Point mutations in a minibinder against a sulfocyanin-like protein

The target, a sulfocyanin-like C-terminal domain-containing protein from an Actinomycetes bacterium: MKNFRLIGVLLLTASFALASCGADPTNFGTLPADTVSNKVTGNVHEWGIDLSAQKATAGEVTFAIANFGSIAHEFIVVKTDYEVGQIPLGANNRFDEEGEGVEAIDEIKEFPINTSEVLTVNLEAGNYQLLCNIAGHYANGMHAAFIVE

The starting 94-residue minibinder: SEEEFRAGFLKAMIALFEELIKEADDPDEKEALKVGLAGLKEALKEGNMDKVEHSPDVEKYQKENPDANEFVPMIEAVISLYSTLRPAFLAANQ

A model of the two together, with the target as the first chain:
């Protein structure tokens, strides 16, 4: 294991600076935990995904997703029973989209900041995660649980 | 403007990385910093912040050094700082 002393100091200093600036809390403090909709709006940003609903009924679901971040992101619909944030990652800081216990259904491919994209998919009942699988982004928090009943 | 902020941020990061490279004693750490610097320079040249993590030099380093545990977090810290400062700067300069 390489010992990167100066990079380690940089990471500690950045963590204190970011904590003192205070990332804005989500504006969804009143959003019900079991909001159900098959027409979902949301956004991607560093380092998260916000959604207008956390559940849908089986059938056609539309995701209208804006990139509110500062860099490009992707938005992938994955069927999985892994707990949110717990999909195993490979050595490249990505999970294997063809790996055990995950089924990548469809995605909005990497899209620029200040744009919006729409993804329409047909979803069976089950457990899903909506996520970005660019290296390091899932591990940093770009995941949201989604349940189809 | 957003373009002026991005360029100013990247120039400041380039200057910081150049100073860290001068201070680095460990050749492996110096190499990692030089790769990060190359990504910053490409992002500035292309006018595209995505190059900080997607430049060919950064991708090559990650492929060749899967055990360099602090490299990806270093890149993500630069991006995190940018993503925190950018909205505040743009709001202040409407």
């Amino acid at each position: 294991m390489k010992n990167f002393r100066l990079i380690g100091v940089l990471l500690l200093t950045a963590s204190f600076a970011l904590a003192s600036c205070g990332a804005d809390p989500t504006n969804f403090g009143t959003l019900p935990a079991d909001t159900v909709s098959n027409k979902v709006t949301g956004n991607v940003h560093e380092w998260g995904i916000d959604l207008s609903a956390q559940k849908a009924t089986a059938g056609e679901v539309t995701f209208a997703i804006a990139n509110f971040g500062s860099i490009a992101h992707e938005f992938i619909v994955v069927k999985t029973d892994y707990e949110v944030g717990q999909i195993p990652l490979g050595a490249n800081n990505r999970f294997d989209e063809e790996g055990e216990g995950v089924e990548a259904i469809d995605e909005i491919k990497e899209f620029p900041i200040n744009t919006s994209e729409v993804l329409t998919v047909n979803l069976e009942a089950g457990n899903y995660q909506l996520l970005c699988n660019i290296a390091g982004h899932y591990a940093n928090g770009m995941h949201a649980a989604f349940i189809v009943e | 403007s957003e373009e002026e902020f991005r360029a100013g941020f990247l120039k400041a990061m380039i200057a910081l990385f150049e100073e860290l490279i001068k201070e680095a004693d460990d050749p492996d750490e110096k190499e990692a910093l030089k790769v990060g610097l190359a990504g910053l320079k490409e992002a500035l040249k292309e006018g595209n912040m995505d190059k900080v993590e997607h430049s060919p030099d950064v991708e090559k380093y990650q492929k060749e050094n899967p055990d360099a545990n602090e490299f990806v977090p270093m890149i993500e810290a630069v991006i995190s700082l940018y993503s925190t400062l950018r909205p505040a700067f743009l709001a202040a300069n409407q």

The site has two parts. The target's hydrophobic N-terminal segment, including Phe4, Ile7, Leu10 and Leu11, lies against binder helices 1, 2 and 5. A more mixed target surface around Trp47, Ser70 to Ala72 and His137 meets helices 3 and 5. All structures and binding outcomes here are predicted rather than measured.

Round 1 makes Y82N in binder helix 5, which is predicted to impair binding. Tyr82 rests against target Ser70, and the shorter asparagine may fail to cover that loop. The variant cannot be placed reliably on the target, so its contacts are unknown and tyrosine stays.

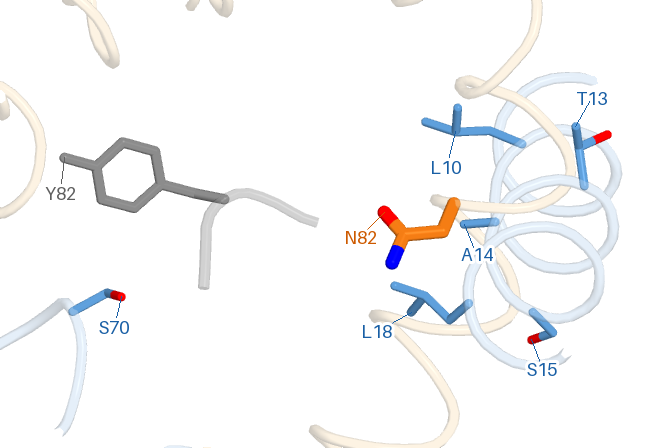
Y82N laid onto the earlier pose near target Ser70 and Leu18, with the old side chain gray, the new one orange and target residues blue. Here and below, any dashes link polar atoms that lie close in one sampled model; the text counts only contacts that most of the models share.

In round 2, R86S, one turn further along, is predicted to be deleterious. Binder Arg86 also leans on target Ser70, and this variant too has no dependable binding mode. Serine probably lacks the necessary reach, and the starting design remains the running best.

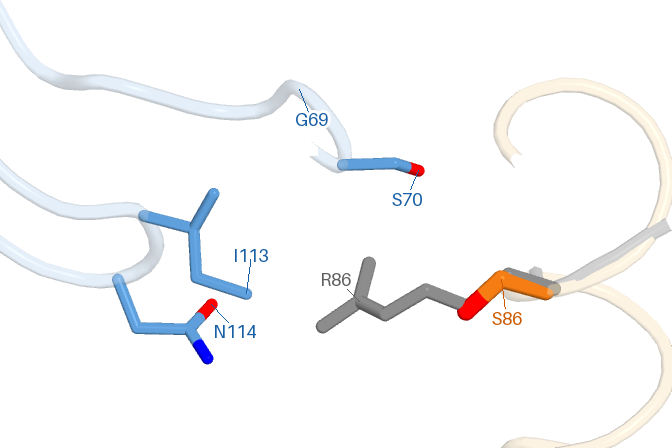
R86S laid onto the earlier pose, with target Gly69, Ser70, Ile113 and Asn114.

Round 3 introduces A77S+P87S in helix 5, and the modelled interaction gets much stronger. Binder residue 77 only grazes target Leu11 and Ala14 before and after, while residue 87 has no consistent partner. Elsewhere, binder Pro66 gains a backbone-to-backbone hydrogen bond with target Asn92, binder Val72 meets target Asn92 and Ala135, and binder Asp50 is no longer close to the like-charged target Glu110. Removing a proline may let the helix settle differently, but neither mutation can be credited alone. Both are carried forward.

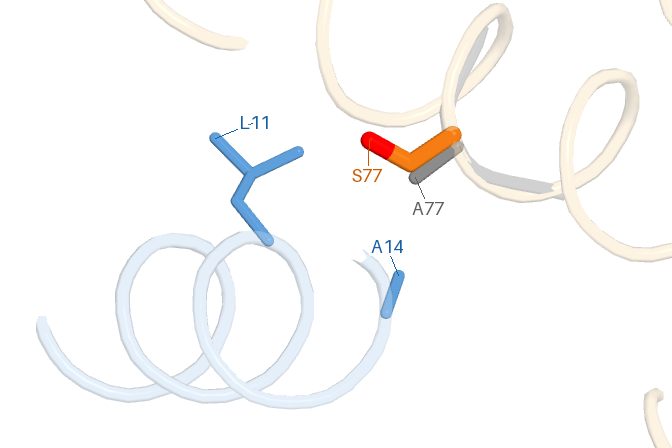
A77S with target Leu11 and Ala14.

Round 4 tests L20V in helix 1 and is predicted to be neutral. Leucine skims target Leu6 and Leu10, whereas valine sits against Leu6. Binder Leu16 and Ser80 also pick up target Leu10 and Leu18, respectively, yet the added contacts bring no evident advantage, and Leu20 stays.

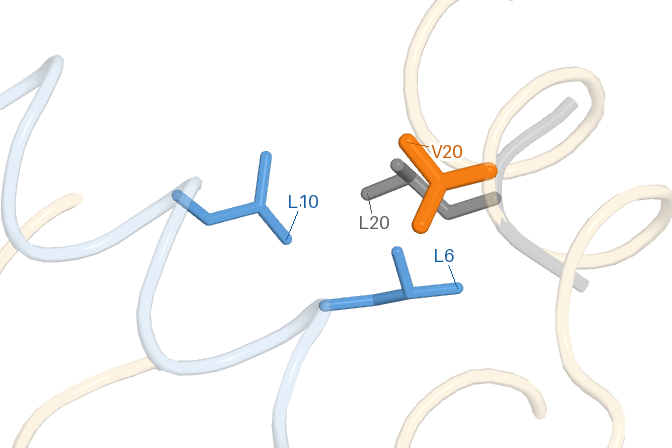
L20V with target Leu6 and Leu10.

With P73Q in round 5, the design is predicted to bind better and becomes the running best. Binder Pro73 lies against target Leu11, while glutamine only brushes target Asn93, so contacts do not explain the gain. Glutamine may suit helix 5 better because it restores the backbone NH that proline lacks.

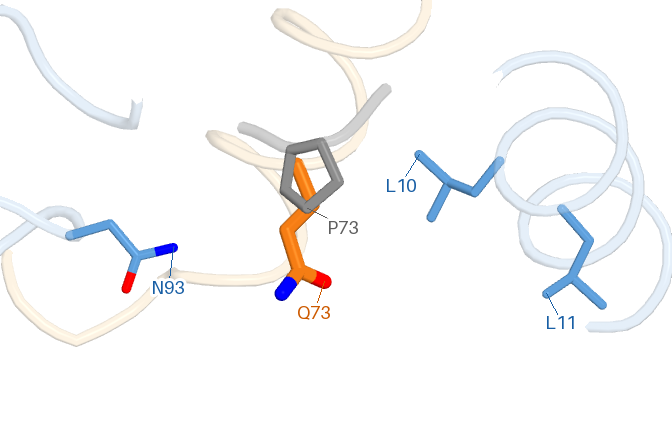
P73Q with target Leu10, Leu11 and Asn93.

Round 6 brings E76M, also in helix 5, which is expected to help. Glutamate touches target Trp47 and hydrogen-bonds to His137. Methionine gives up that bond but nestles among target Trp47, Gly136, His137 and Asn140, suggesting that this partly aromatic patch prefers a flexible nonpolar chain to a charge. Binder Asp28 also gains contact with target Lys2, while binder Met74 loses target Leu10. The mutation is kept.

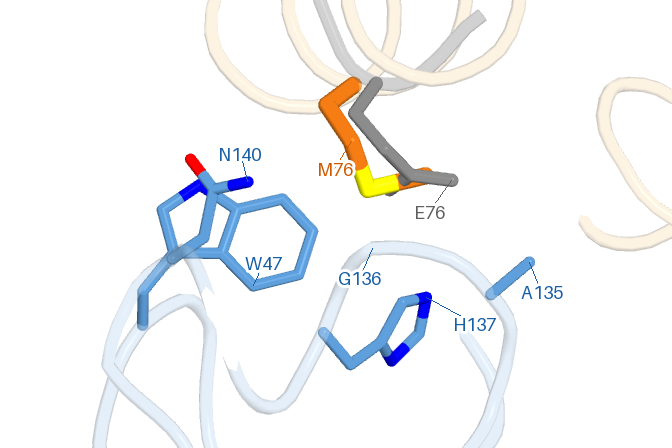
E76M with target Trp47, Ala135, Gly136, His137 and Asn140.

In round 7, E29Y in helix 2 leaves predicted binding about the same. Glutamate hydrogen-bonds to the backbone of target Arg5, Leu6 and Ile7, as acidic side chains often do at the start of a helix. Tyrosine instead lies against target Asn3 and Phe4. Binder Met13 gains target Leu11, while binder Phe17 and Asp28 lose contacts. These changes may offset one another, and Glu29 is retained.

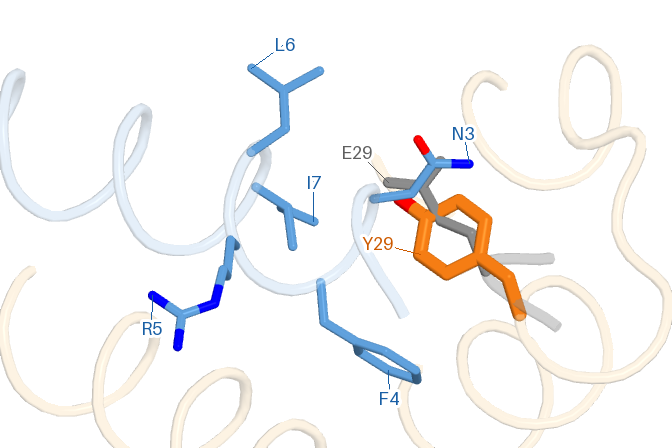
E29Y with target residues Asn3 to Ile7.

Round 8 tries S77G, which is expected neither to help nor to hurt. Serine's faint contact with target Leu11 and Ala14 disappears, the pose shifts, and binder Phe17 and Asp28 lose their packing. The serine side chain seems to contribute little directly, though it remains in the running best.

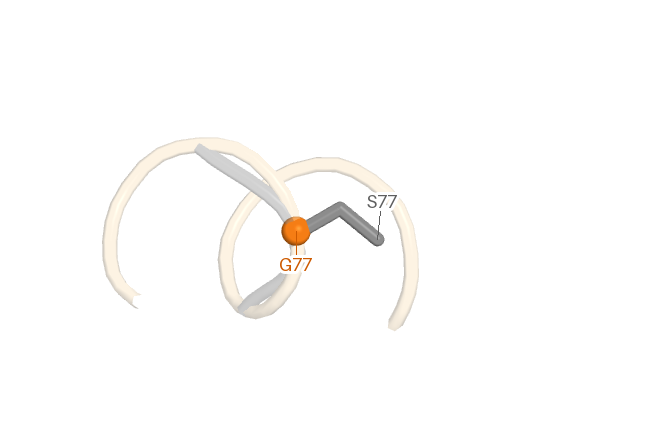
S77G, with the old binder laid onto the new pose and no target residue near enough to draw.

N69D, in round 9, is predicted to be neutral. Either side chain at this helix 5 position makes only glancing contact with target Asn93, so the added charge probably has little to act on. Asn69 stays.

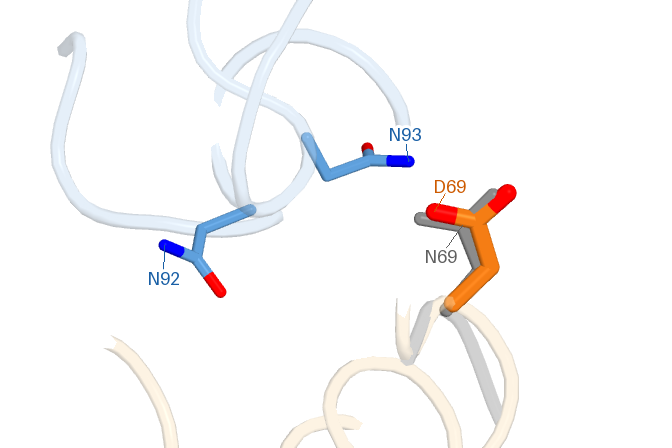
N69D with target Asn92 and Asn93.

Round 10 places D50M in helix 3 and is predicted to impair binding severely. In the running best, Asp50 touches target Ala72 and hydrogen-bonds to its backbone, while again lying near target Glu110. Methionine removes the like-charge pairing but cannot make an equivalent bond, and no trustworthy pose emerges. The polar anchor apparently outweighs any repulsion, and the mutation is dropped.

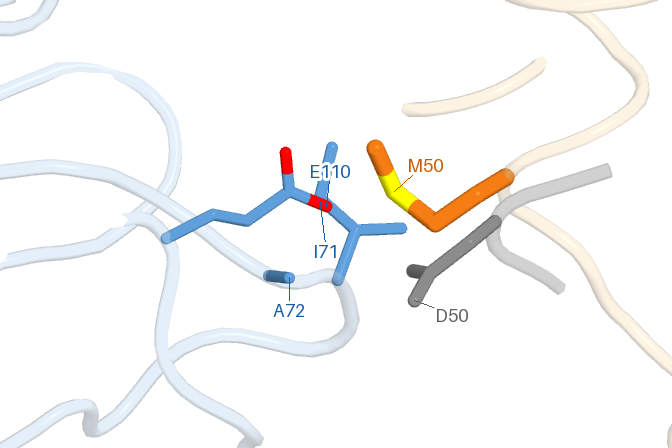
D50M with target Ile71, Ala72 and Glu110.

Round 11 combines D28E+N69D, with little change in the modelled interaction. Binder Asp28 in helix 2 forms a salt bridge with target Lys2 and rests on Phe4, whereas glutamate hardly reaches either. Binder residue 69 still just skirts target Asn93, and binder Phe17, Glu29 and Gln73 lose contacts with the target's N-terminal helix. The salt bridge looks dispensable, and neither mutation is kept.

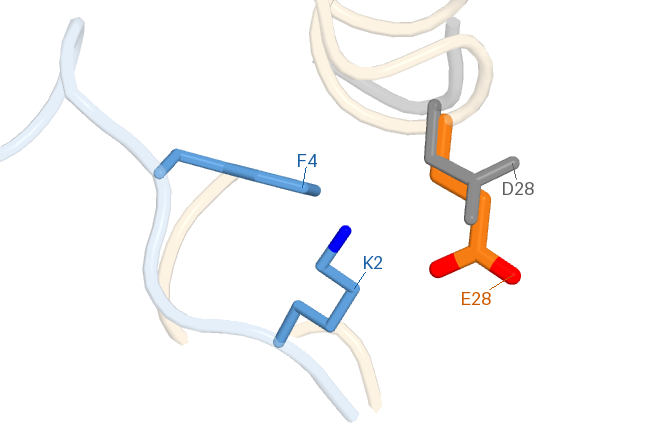
D28E with target Lys2 and Phe4.

In round 12, V72T in helix 5 is predicted to bind about equally well. Valine contacts target Asn92 and Ala135, while threonine keeps only Ala135, and binder Asp28 loses target Phe4. The similar branched shape may explain the tolerance. Val72 remains.

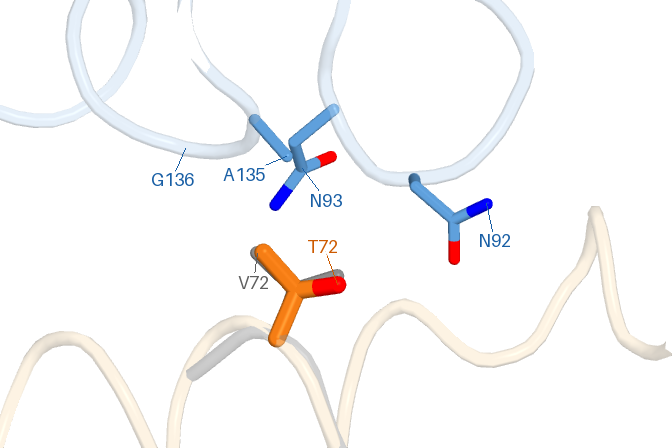
V72T with target Asn92, Asn93, Ala135 and Gly136.

Round 13 makes L20M, with no clear effect on predicted binding. Leucine now sits against target Leu6, whereas methionine only brushes Leu6 and Leu10. A new salt bridge between binder Asp25 and target Arg5 yields no net benefit. Position 20 seems to accept different hydrophobic shapes, and leucine stays.

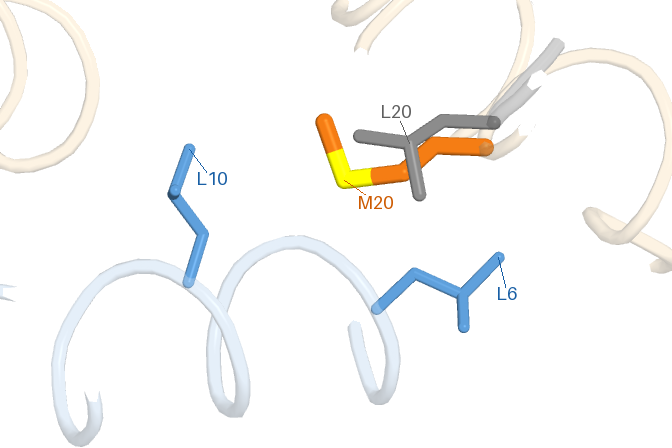
L20M with target Leu6 and Leu10.

For round 14, E70Y in helix 5 is expected to make little difference. Tyrosine lies against target Phe4 as glutamate does, so an aromatic partner appears to add little. Binder Met74 regains target Leu10, but binder Ala32 loses target Phe4. The running best is unchanged.

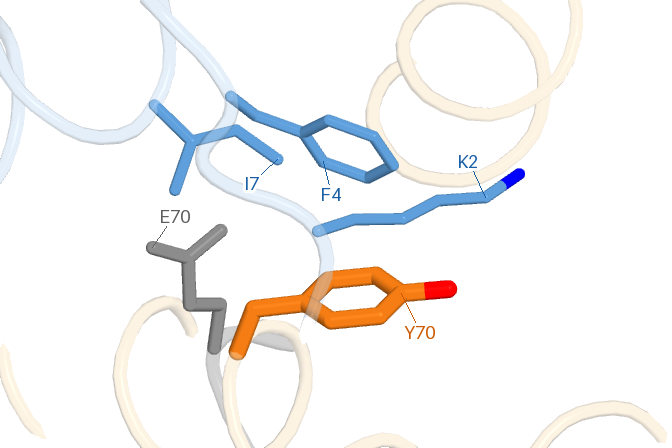
E70Y with target Lys2, Phe4 and Ile7.

Round 15 tests E70I and is predicted to be neutral. Isoleucine extends the binder's contact from target Phe4 to Ile7 and Leu11. Although this is a reasonable hydrophobic match, the wider contact brings no computed gain, and Glu70 is retained.

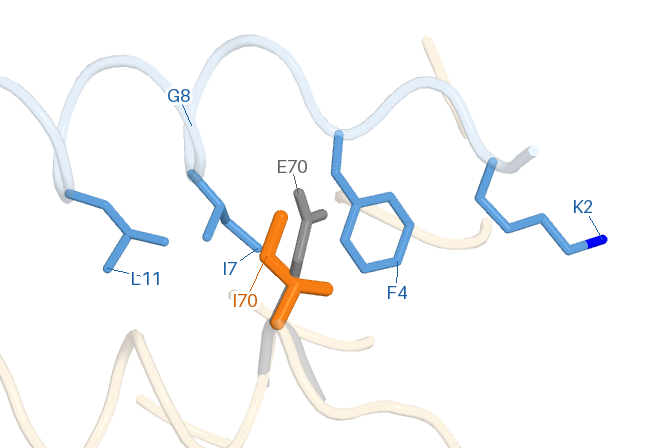
E70I with target Lys2, Phe4, Ile7, Gly8 and Leu11.

The best design overall comes from round 6 and carries P73Q+E76M+A77S+P87S. It has a confidently modelled interface and is predicted to bind far better than the starting design.

Its sequence: SEEEFRAGFLKAMIALFEELIKEADDPDEKEALKVGLAGLKEALKEGNMDKVEHSPDVEKYQKENPDANEFVQMIMSVISLYSTLRSAFLAANQ

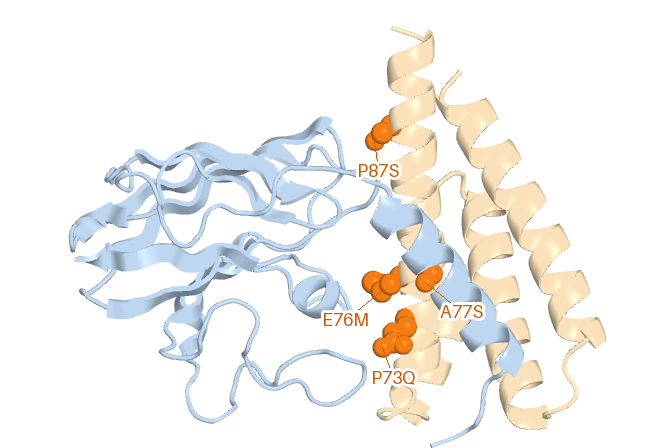
The final complex, with the target pale blue, the binder pale orange and side chains that differ from the start as orange spheres.

The predictions favor a binder that holds the target's Gly69 to Ala72 loop, with Asp50 hydrogen-bonding to its backbone and the long side chains of Tyr82 and Arg86 against target Ser70. In the final model, binder Arg86 also hydrogen-bonds to target Gly69 and Ser70. Methionine at 50 and the short polar replacements at 82 and 86 are best avoided. The predictions also favor a flexible nonpolar residue at binder position 76, facing target Trp47 and His137, and glutamine over proline at 73. Serines at 77 and 87 are supported as a pair, although glycine serves about as well at 77.

Binder Phe17, Leu33 and Met74 provide hydrophobic cover for the target's N-terminal helix but are untested. Binder positions 20, 28, 29 and 70, which face the same segment, tolerate the substitutions tried, and extra contacts there do not by themselves improve predicted binding.